Learning a PEGA-domain surface one substitution at a time

The target is a PEGA domain-containing protein from a Gemmatimonadota bacterium, and the sequence used here may be only one domain of it. The binder is a 94-residue minibinder made of helices. Every structure and every ranking below comes from computation; nothing was measured in a laboratory.

Target sequence: MLGGPSRVASRAGGARSDSASGPSRPAIRSGAPAPRRAGPPAGRLRLLTTPPDAEIVIDSRRVGVGSAFDLGIVPGPRHLEVRARGYETFDTTVVIEPGSTLSLGRVTLRSRGSR

Starting binder: NEEKRRMIEEILGLVERVLRRIFPGDRRRVRRKKRAFRRALRRMRLETLEFFREMLAQVEEAESERDFRLRLRQVARFMAENPPLRGIYRDIFQ

Structure prediction before any mutation:
């Protein structure tokens, strides 16, 4: 009853993509043409950090150290972290609007420790 | 415009203080570099000037020699990537 092996229940293949949109949407014939439909224009981010060697991380990817000037970011809500050894991490969500620049000014980290 | 002129004078104050630290005791060189900066800053957009001012302000706030050098390196990189400042970058940092 409980078979471990591949049962036919795995449905033969998986869902074919029956969406026959392919023929009516030649966009896929392109093994190549660069997509003309780029997404919305990137937003941009500006900030300076204190300390000056703090890492700037967007959505878990390091995008800079110490500063960002007109850094291109995919629009939408993004997780921003700014971190440095010996300091509390600054962690927030920013909303990046297409074609706009978000200026955060200085991001000053608080030292860890008593005081 | 007037906002830009005020920004430029504020930047030049910061620049002079940084230059005096880089070239201690060399008042003639500091004055010469400051004049070159004034010329370059007039060619920059206000928002670029605002960012440069803030970057320079952070250099002045450095609390150690290492911190100062890190911030100064960032200023130099910005200058190298900003055409109006590129000649001054080469003159000071190359």
């Amino acid at each position: 009853m409980l078979g471990g092996p591949s049962r036919v229940a795995s449905r033969a293949g998986g869902a074919r993509s029956d969406s026959a949109s392919g023929p009516s949407r030649p966009a896929i014939r392109s093994g190549a043409p660069a997509p003309r439909r780029a997404g919305p224009p990137a937003g941009r981010l500006r900030l300076l950090t204190t300390p000056p060697d703090a890492e700037i991380v967007i959505d878990s990817r390091r995008v800079g150290v110490g500063s960002a000037f007109d850094l291109g970011i995919v629009p939408g809500p993004r997780h921003l972290e700014v971190r440095a050894r010996g300091y509390e991490t600054f962690d927030t969500t920013v909303v990046i609007e297409p074609g706009s620049t978000l200026s955060l000014g200085r991001v000053t980290l608080r030292s860890r420790g008593s005081r | 415009n007037e906002e830009k002129r005020r920004m430029i004078e504020e930047i030049l104050g910061l620049v002079e203080r940084v230059l005096r630290r880089i070239f201690p005791g060399d008042r003639r060189r500091v004055r010469r570099k400051k004049r070159a900066f004034r010329r370059a800053l007039r060619r920059m957009r206000l928002e670029t000037l605002e960012f440069f001012r803030e970057m320079l302000a952070q250099v002045e706030e450095a609390e150690s020699e290492r911190d100062f050098r890190l911030r100064l390196r960032q200023v130099a990189r910005f200058m190298a990537e900003n055409p109006p400042l590129r000649g001054i970058y080469r003159d000071i940092f190359q």

The target's site combines strand residues R46 to T50, V65, S67 to F69 and R106 with loop residues P51 to D53 and G66. It offers greasy side chains (L48, F69), positive charges (R46, R106) and a polar, proline-containing loop. The binder meets it with helices 3 and 4. Each candidate below changes the running best, which is at first the starting binder.

Problem: Binder F51, on helix 3, packs against target L48, S67 and F69. What happens if F51Y adds a hydroxyl to the ring?

Solution: The candidate ranks about level, so the running best stays. Y51 packs on target R46, L48 and F69 and hydrogen-bonds to the backbone of L47 and A68. Perhaps the new polar contacts only offset the cost of burying a hydroxyl.

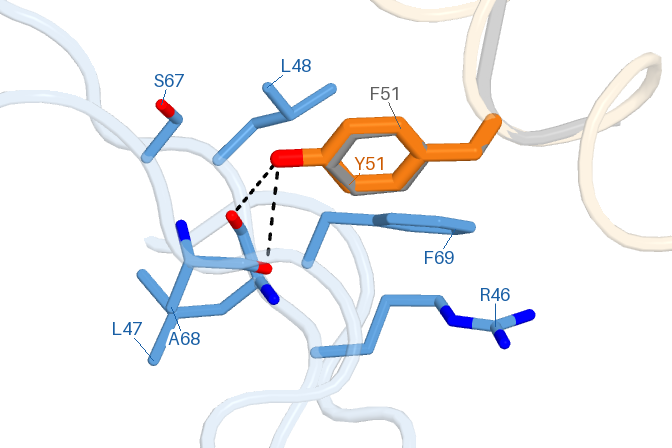
Close-up of F51Y, with the old side chain gray, the new one orange, and target residues R46, L47, L48, S67, A68 and F69 blue. Dashes in these pictures mark polar contacts in a single prediction; a bond that most other predictions lack is treated as absent in the text.

Problem: On helix 4, binder Q74 hydrogen-bonds to the backbone of target P52 and packs on G66, while F78 packs on F69. Can both side chains shrink, as Q74T/F78L?

Solution: This candidate ranks worse and is dropped. The model gives no reliable placement for either new residue. Losing an amide and an aromatic ring may both matter, but the pair cannot be separated.

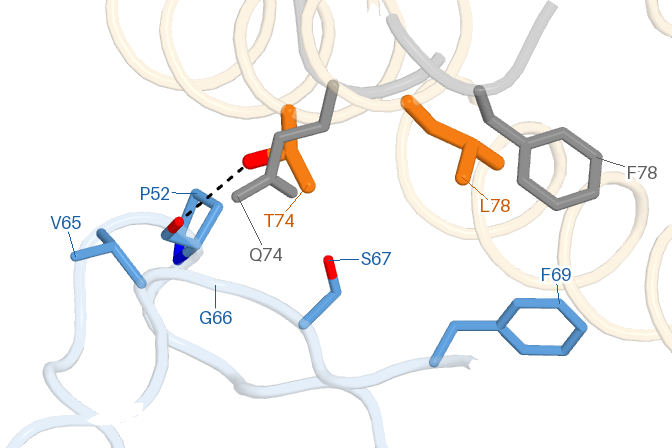
Close-up of Q74T and F78L beside target residues P52, V65, G66, S67 and F69.

Problem: Binder E47, on helix 3, packs on target R46 and forms a salt bridge with it. What does the charge reversal E47R do?

Solution: It scores below the running best, which is kept. R47 makes only slight contact with R46, and Q74's hydrogen bond to P52 also disappears. Two positive charges facing each other are a likely cause.

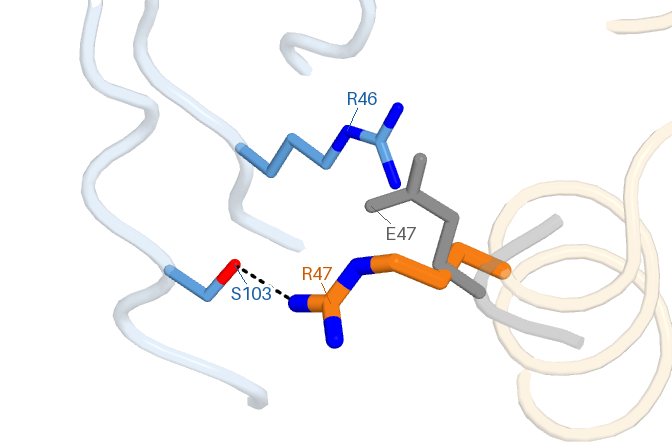
Close-up of E47R beside target residues R46 and S103.

Problem: Now keep the negative charge at 47 but shorten its side chain, and alter a loop residue with no steady target contact: E47D/N82S. Does the shorter acid still serve R46?

Solution: The candidate is computed to be far more favorable and becomes the running best. D47 keeps the salt bridge to target R46 and adds a hydrogen bond from its own backbone; F51 now packs on R46 too. S82 still touches nothing steadily, so the contacts point towards E47D, though the two substitutions were not tested apart.

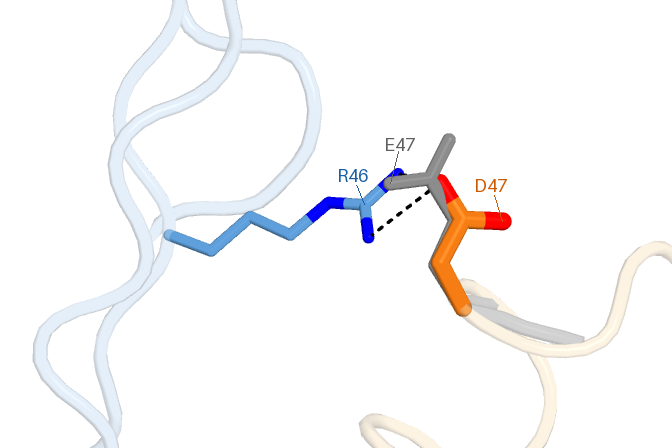
Close-up of E47D beside target residue R46, with the old binder laid onto the new pose.

Problem: Binder Q58, on helix 3, packs on target L48 and hydrogen-bonds to T50 and the backbone of T49. Q74, on helix 4, still holds the P52 backbone and packs on G66. What do Q58R/Q74N change?

Solution: Very little: the candidate ranks about the same and is not carried forward. R58 keeps those contacts but sits near target R106, a like charge. N74 keeps both of Q74's contacts, E54 gains packing on L48, and R77 gains a hydrogen bond to V65's backbone. Gains and charge repulsion may cancel.

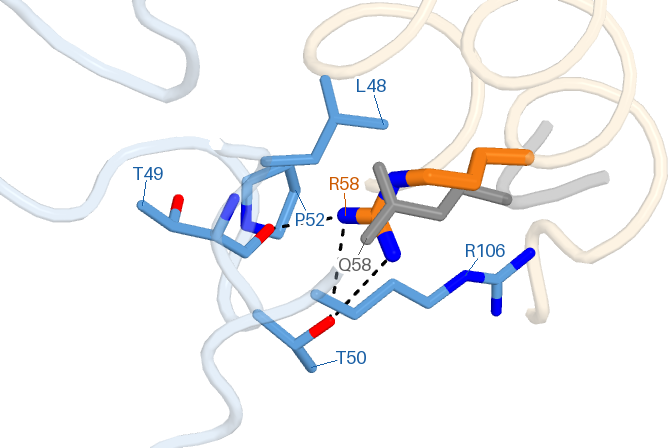
Close-up of Q58R beside target residues L48, T49, T50, P52 and R106.

Problem: Two helix 3 residues change together. F51 packs on target R46, L47, L48 and F69; E54 forms a salt bridge with R106. Is F51E/E54H tolerated?

Solution: It is expected to hurt badly, and the running best stands. Neither new side chain gets a trustworthy position. An acid is poorly suited to a greasy patch, and histidine lacks glutamate's negative charge, but the shares of blame are unknown.

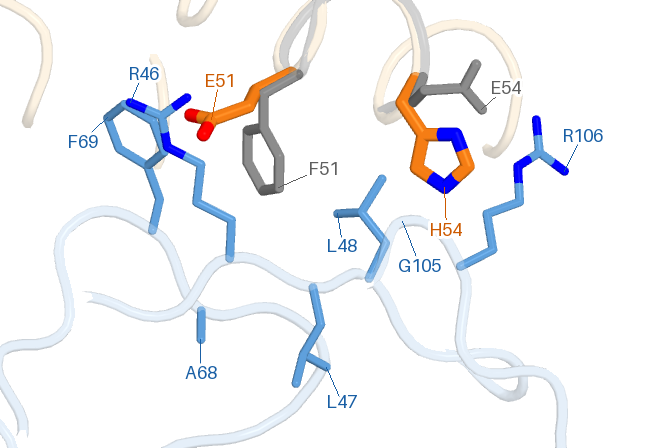
Close-up of F51E and E54H beside target residues R46, L47, L48, A68, F69, G105 and R106, with the variant laid onto the earlier design's pose.

Problem: D47 pairs with target R46 through a salt bridge and a backbone hydrogen bond, next to F51's packing on R46, L47, L48 and F69. What if D47E restores the longer acid while F51L removes the ring?

Solution: The candidate ranks far worse and is set aside. Neither residue is placed with confidence. Leucine is greasy but not aromatic, so lost ring packing is one possible reason; the return to glutamate may also contribute.

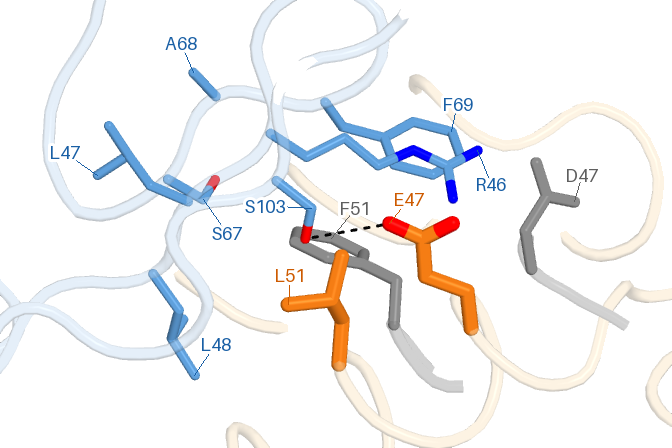
Close-up of F51L and D47E beside target residues R46, L47, L48, S67, A68, F69 and S103.

Problem: Binder E61, on helix 3, forms a salt bridge with target R106, and nearby A57 grazes the same residue. Can A57G/E61Q do without the charge?

Solution: No: it scores far below the running best, which remains. Neither new residue keeps a steady contact, the binder shifts on the target, and Q74 loses its hydrogen bond to P52. Glutamine is polar but uncharged, so the lost salt bridge probably matters, although A57G is not ruled out.

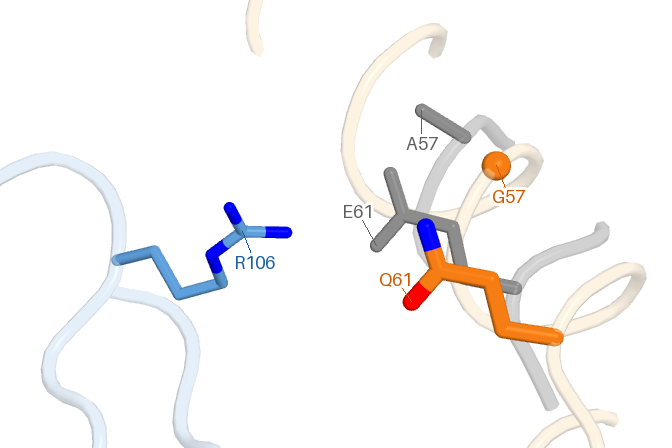
Close-up of E61Q and A57G beside target residue R106.

Problem: What if E61 becomes greasy and Q74, which holds target P52's backbone and packs on G66, becomes a large ring? The candidate is E61I/Q74F.

Solution: It is computed to be far less favorable and goes no further. The model commits to no position for I61 or F74. Both substitutions remove polar groups that had partners, a plausible though unseparated cause.

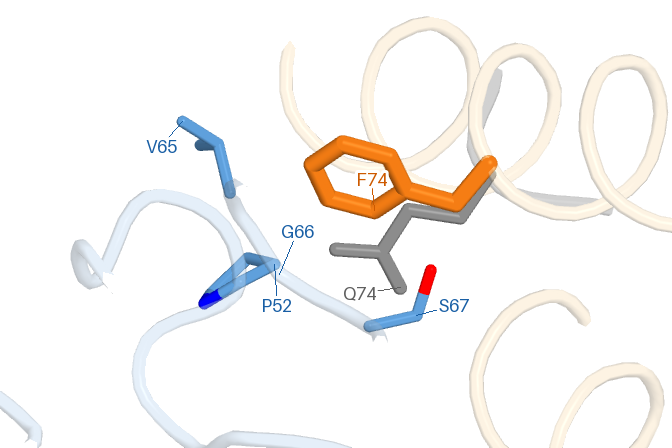
Close-up of Q74F beside target residues P52, V65, G66 and S67.

Problem: Binder R71, on helix 4, packs on target P52. Would an aromatic side chain with a hydroxyl, R71Y, suit this loop?

Solution: This single substitution ranks better and joins the running best. Y71 still packs on P52 and adds a hydrogen bond to T50. A ring against proline plus a polar tip seems a good match here.

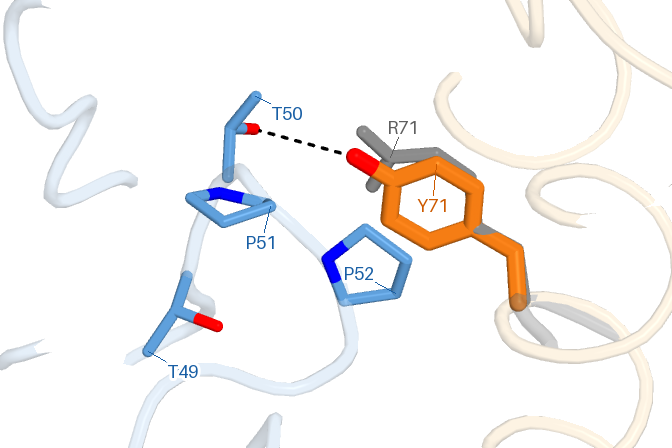
Close-up of R71Y beside target residues T49, T50, P51 and P52.

Problem: In the new running best, Q74 hydrogen-bonds to target S67 and the backbone of V65 and packs on G66. E81, further along helix 4, has no steady contact. What do Q74N/E81R bring?

Solution: The candidate ranks higher and is carried forward. N74 hydrogen-bonds to P52's backbone and still packs on G66. L70 gains packing on D53 and R77 a hydrogen bond to V65's backbone, while D47 loses its backbone hydrogen bond to R46. R81 touches nothing steadily, so the contacts don't settle which substitution helps.

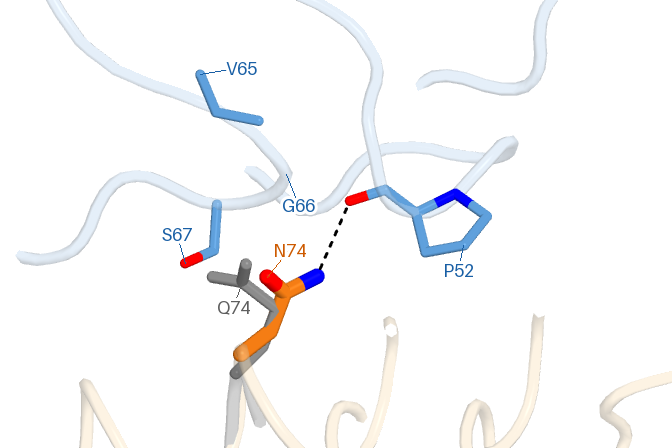
Close-up of Q74N beside target residues P52, V65, G66 and S67.

Problem: E54 holds target R106 by a salt bridge, and Y71 packs on P52 while hydrogen-bonding to T50. Does E54D/Y71W, a shorter acid with a bigger ring, do as well?

Solution: It ranks far below the running best, which is unchanged. D54 only brushes L48 and R106. W71 packs on P52 but loses the T50 hydrogen bond, a possible reason, though both sites have weakened.

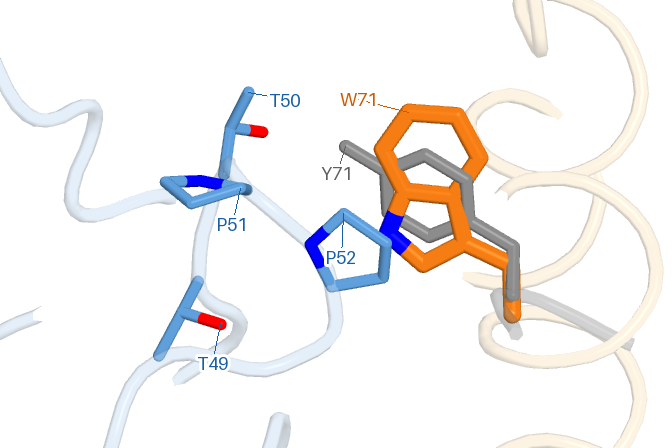
Close-up of Y71W beside target residues T49, T50, P51 and P52.

Problem: F51 now packs on target R46, L47, L48 and F69. Does F51Y fare differently in this improved background?

Solution: Again it ranks about equal, and phenylalanine stays. Y51 packs on R46, L48 and F69 and hydrogen-bonds to the backbone of L47 and A68. As before, the polar gain may roughly balance the cost of burying a hydroxyl.

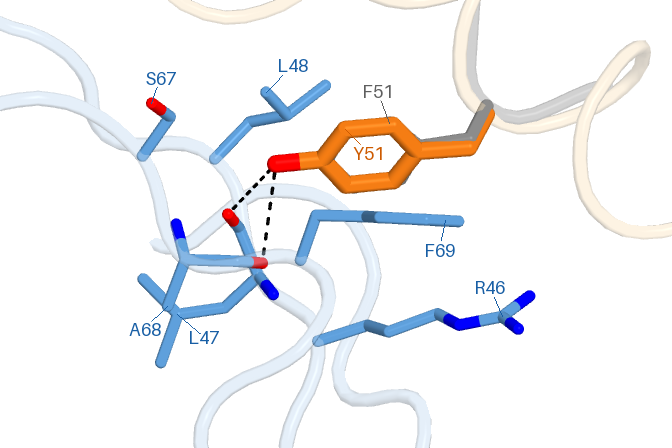
Close-up of F51Y beside target residues R46, L47, L48, S67, A68 and F69.

Problem: Q58 packs on target L48 and hydrogen-bonds to T50 and T49's backbone, while E61 pairs with R106. What if both lose their polar reach, as Q58I/E61S?

Solution: The candidate is expected to hurt greatly and is rejected. I58 packs on L48 and R106 but forms no hydrogen bonds, and S61 has no steady contact. F51 and N74 also lose packing, on L47 and G66. Lost polar and charged pairings are the likely trouble, in unknown proportions.

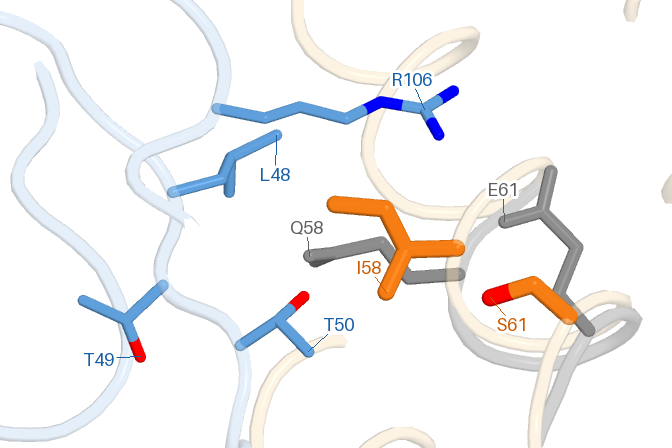
Close-up of Q58I and E61S beside target residues L48, T49, T50 and R106.

Problem: E54D returns, now with R77K on helix 4, where R77 hydrogen-bonds to target V65's backbone. Is E54's salt bridge to R106 missed?

Solution: Apparently not much: the candidate ranks about the same, and the running best stays. D54 again only grazes L48 and R106, while K77 keeps the V65 hydrogen bond. This makes Y71W the likelier source of the earlier large loss with E54D.

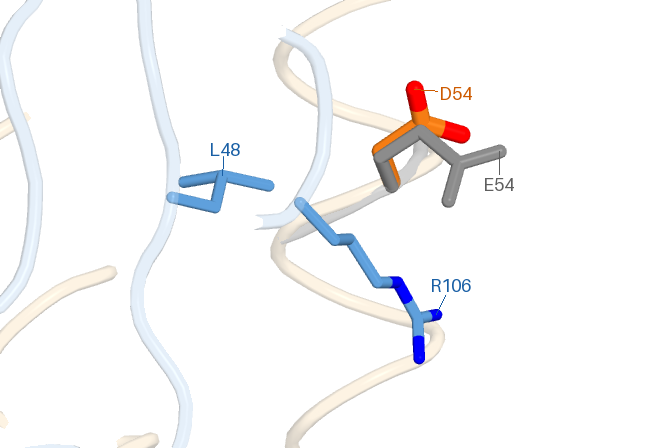
Close-up of E54D beside target residues L48 and R106.

Problem: Can a flexible, greasy side chain replace the ring at 51? F51M/R77K tests it, starting from F51's packing on R46, L47, L48 and F69 and R77's bond to V65.

Solution: It ranks worse and is not adopted. M51 misses L47, K77 barely reaches V65, and N74 loses its packing on G66. Since R77K was tolerated alongside E54D, the missing ring is a reasonable suspect, not a proven one.

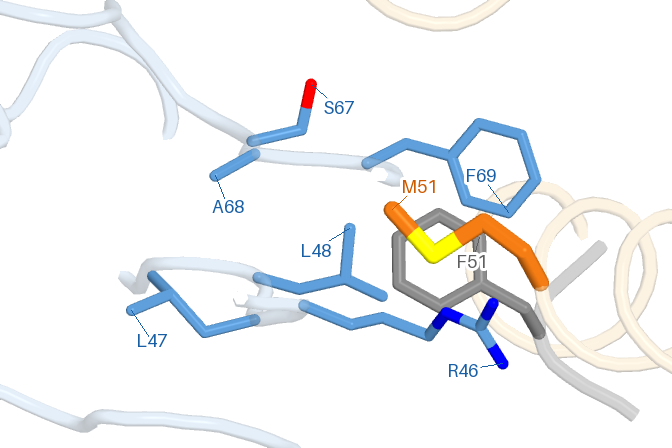
Close-up of F51M beside target residues R46, L47, L48, S67, A68 and F69.

The overall best is therefore the binder carrying E47D/N82S/R71Y/Q74N/E81R, which ranks far better than the start.

Final binder: NEEKRRMIEEILGLVERVLRRIFPGDRRRVRRKKRAFRRALRRMRLDTLEFFREMLAQVEEAESERDFRLYLRNVARFMARSPPLRGIYRDIFQ

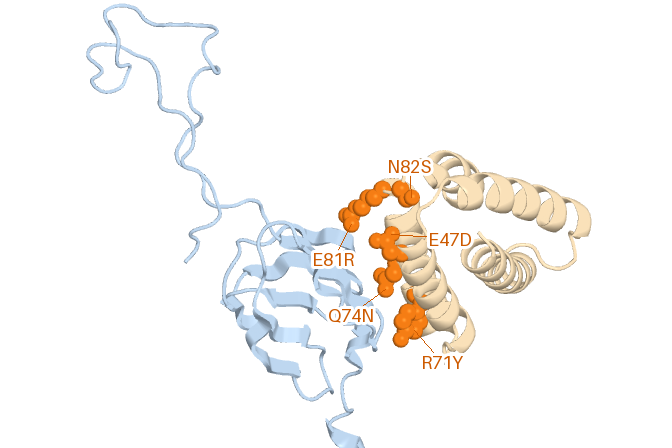
The whole final complex, with the target pale blue, the binder pale orange, and the side chains that differ from the start shown as orange spheres.

What does this target want from a binder? The predictions favor an aromatic side chain at 51 against L48 and F69: phenylalanine and tyrosine rank alike, while the candidates with leucine, methionine or glutamate there all fall. Position 47 wants a negative charge for R46, with aspartate looking best, and arginine should be avoided. Position 61 also appears to need its acid for R106, since every candidate that removes it drops far, always alongside another change. Position 54 is more forgiving of a shorter acid.

At 58, a side chain that can hydrogen-bond to T49 and T50 is favored; glutamine and arginine both manage, and isoleucine does not. Around the P52 loop, tyrosine at 71 is the clearest gain, and tryptophan looks like a poor substitute. Position 74 suits a small amide, asparagine or glutamine, while threonine and phenylalanine appear only in candidates that fall. Keeping F78 against F69 is the cautious choice, as its only replacement was tested in a pair. Overall, the predictions favor a ring on the greasy patch, acids facing the arginines and polar side chains at the loop.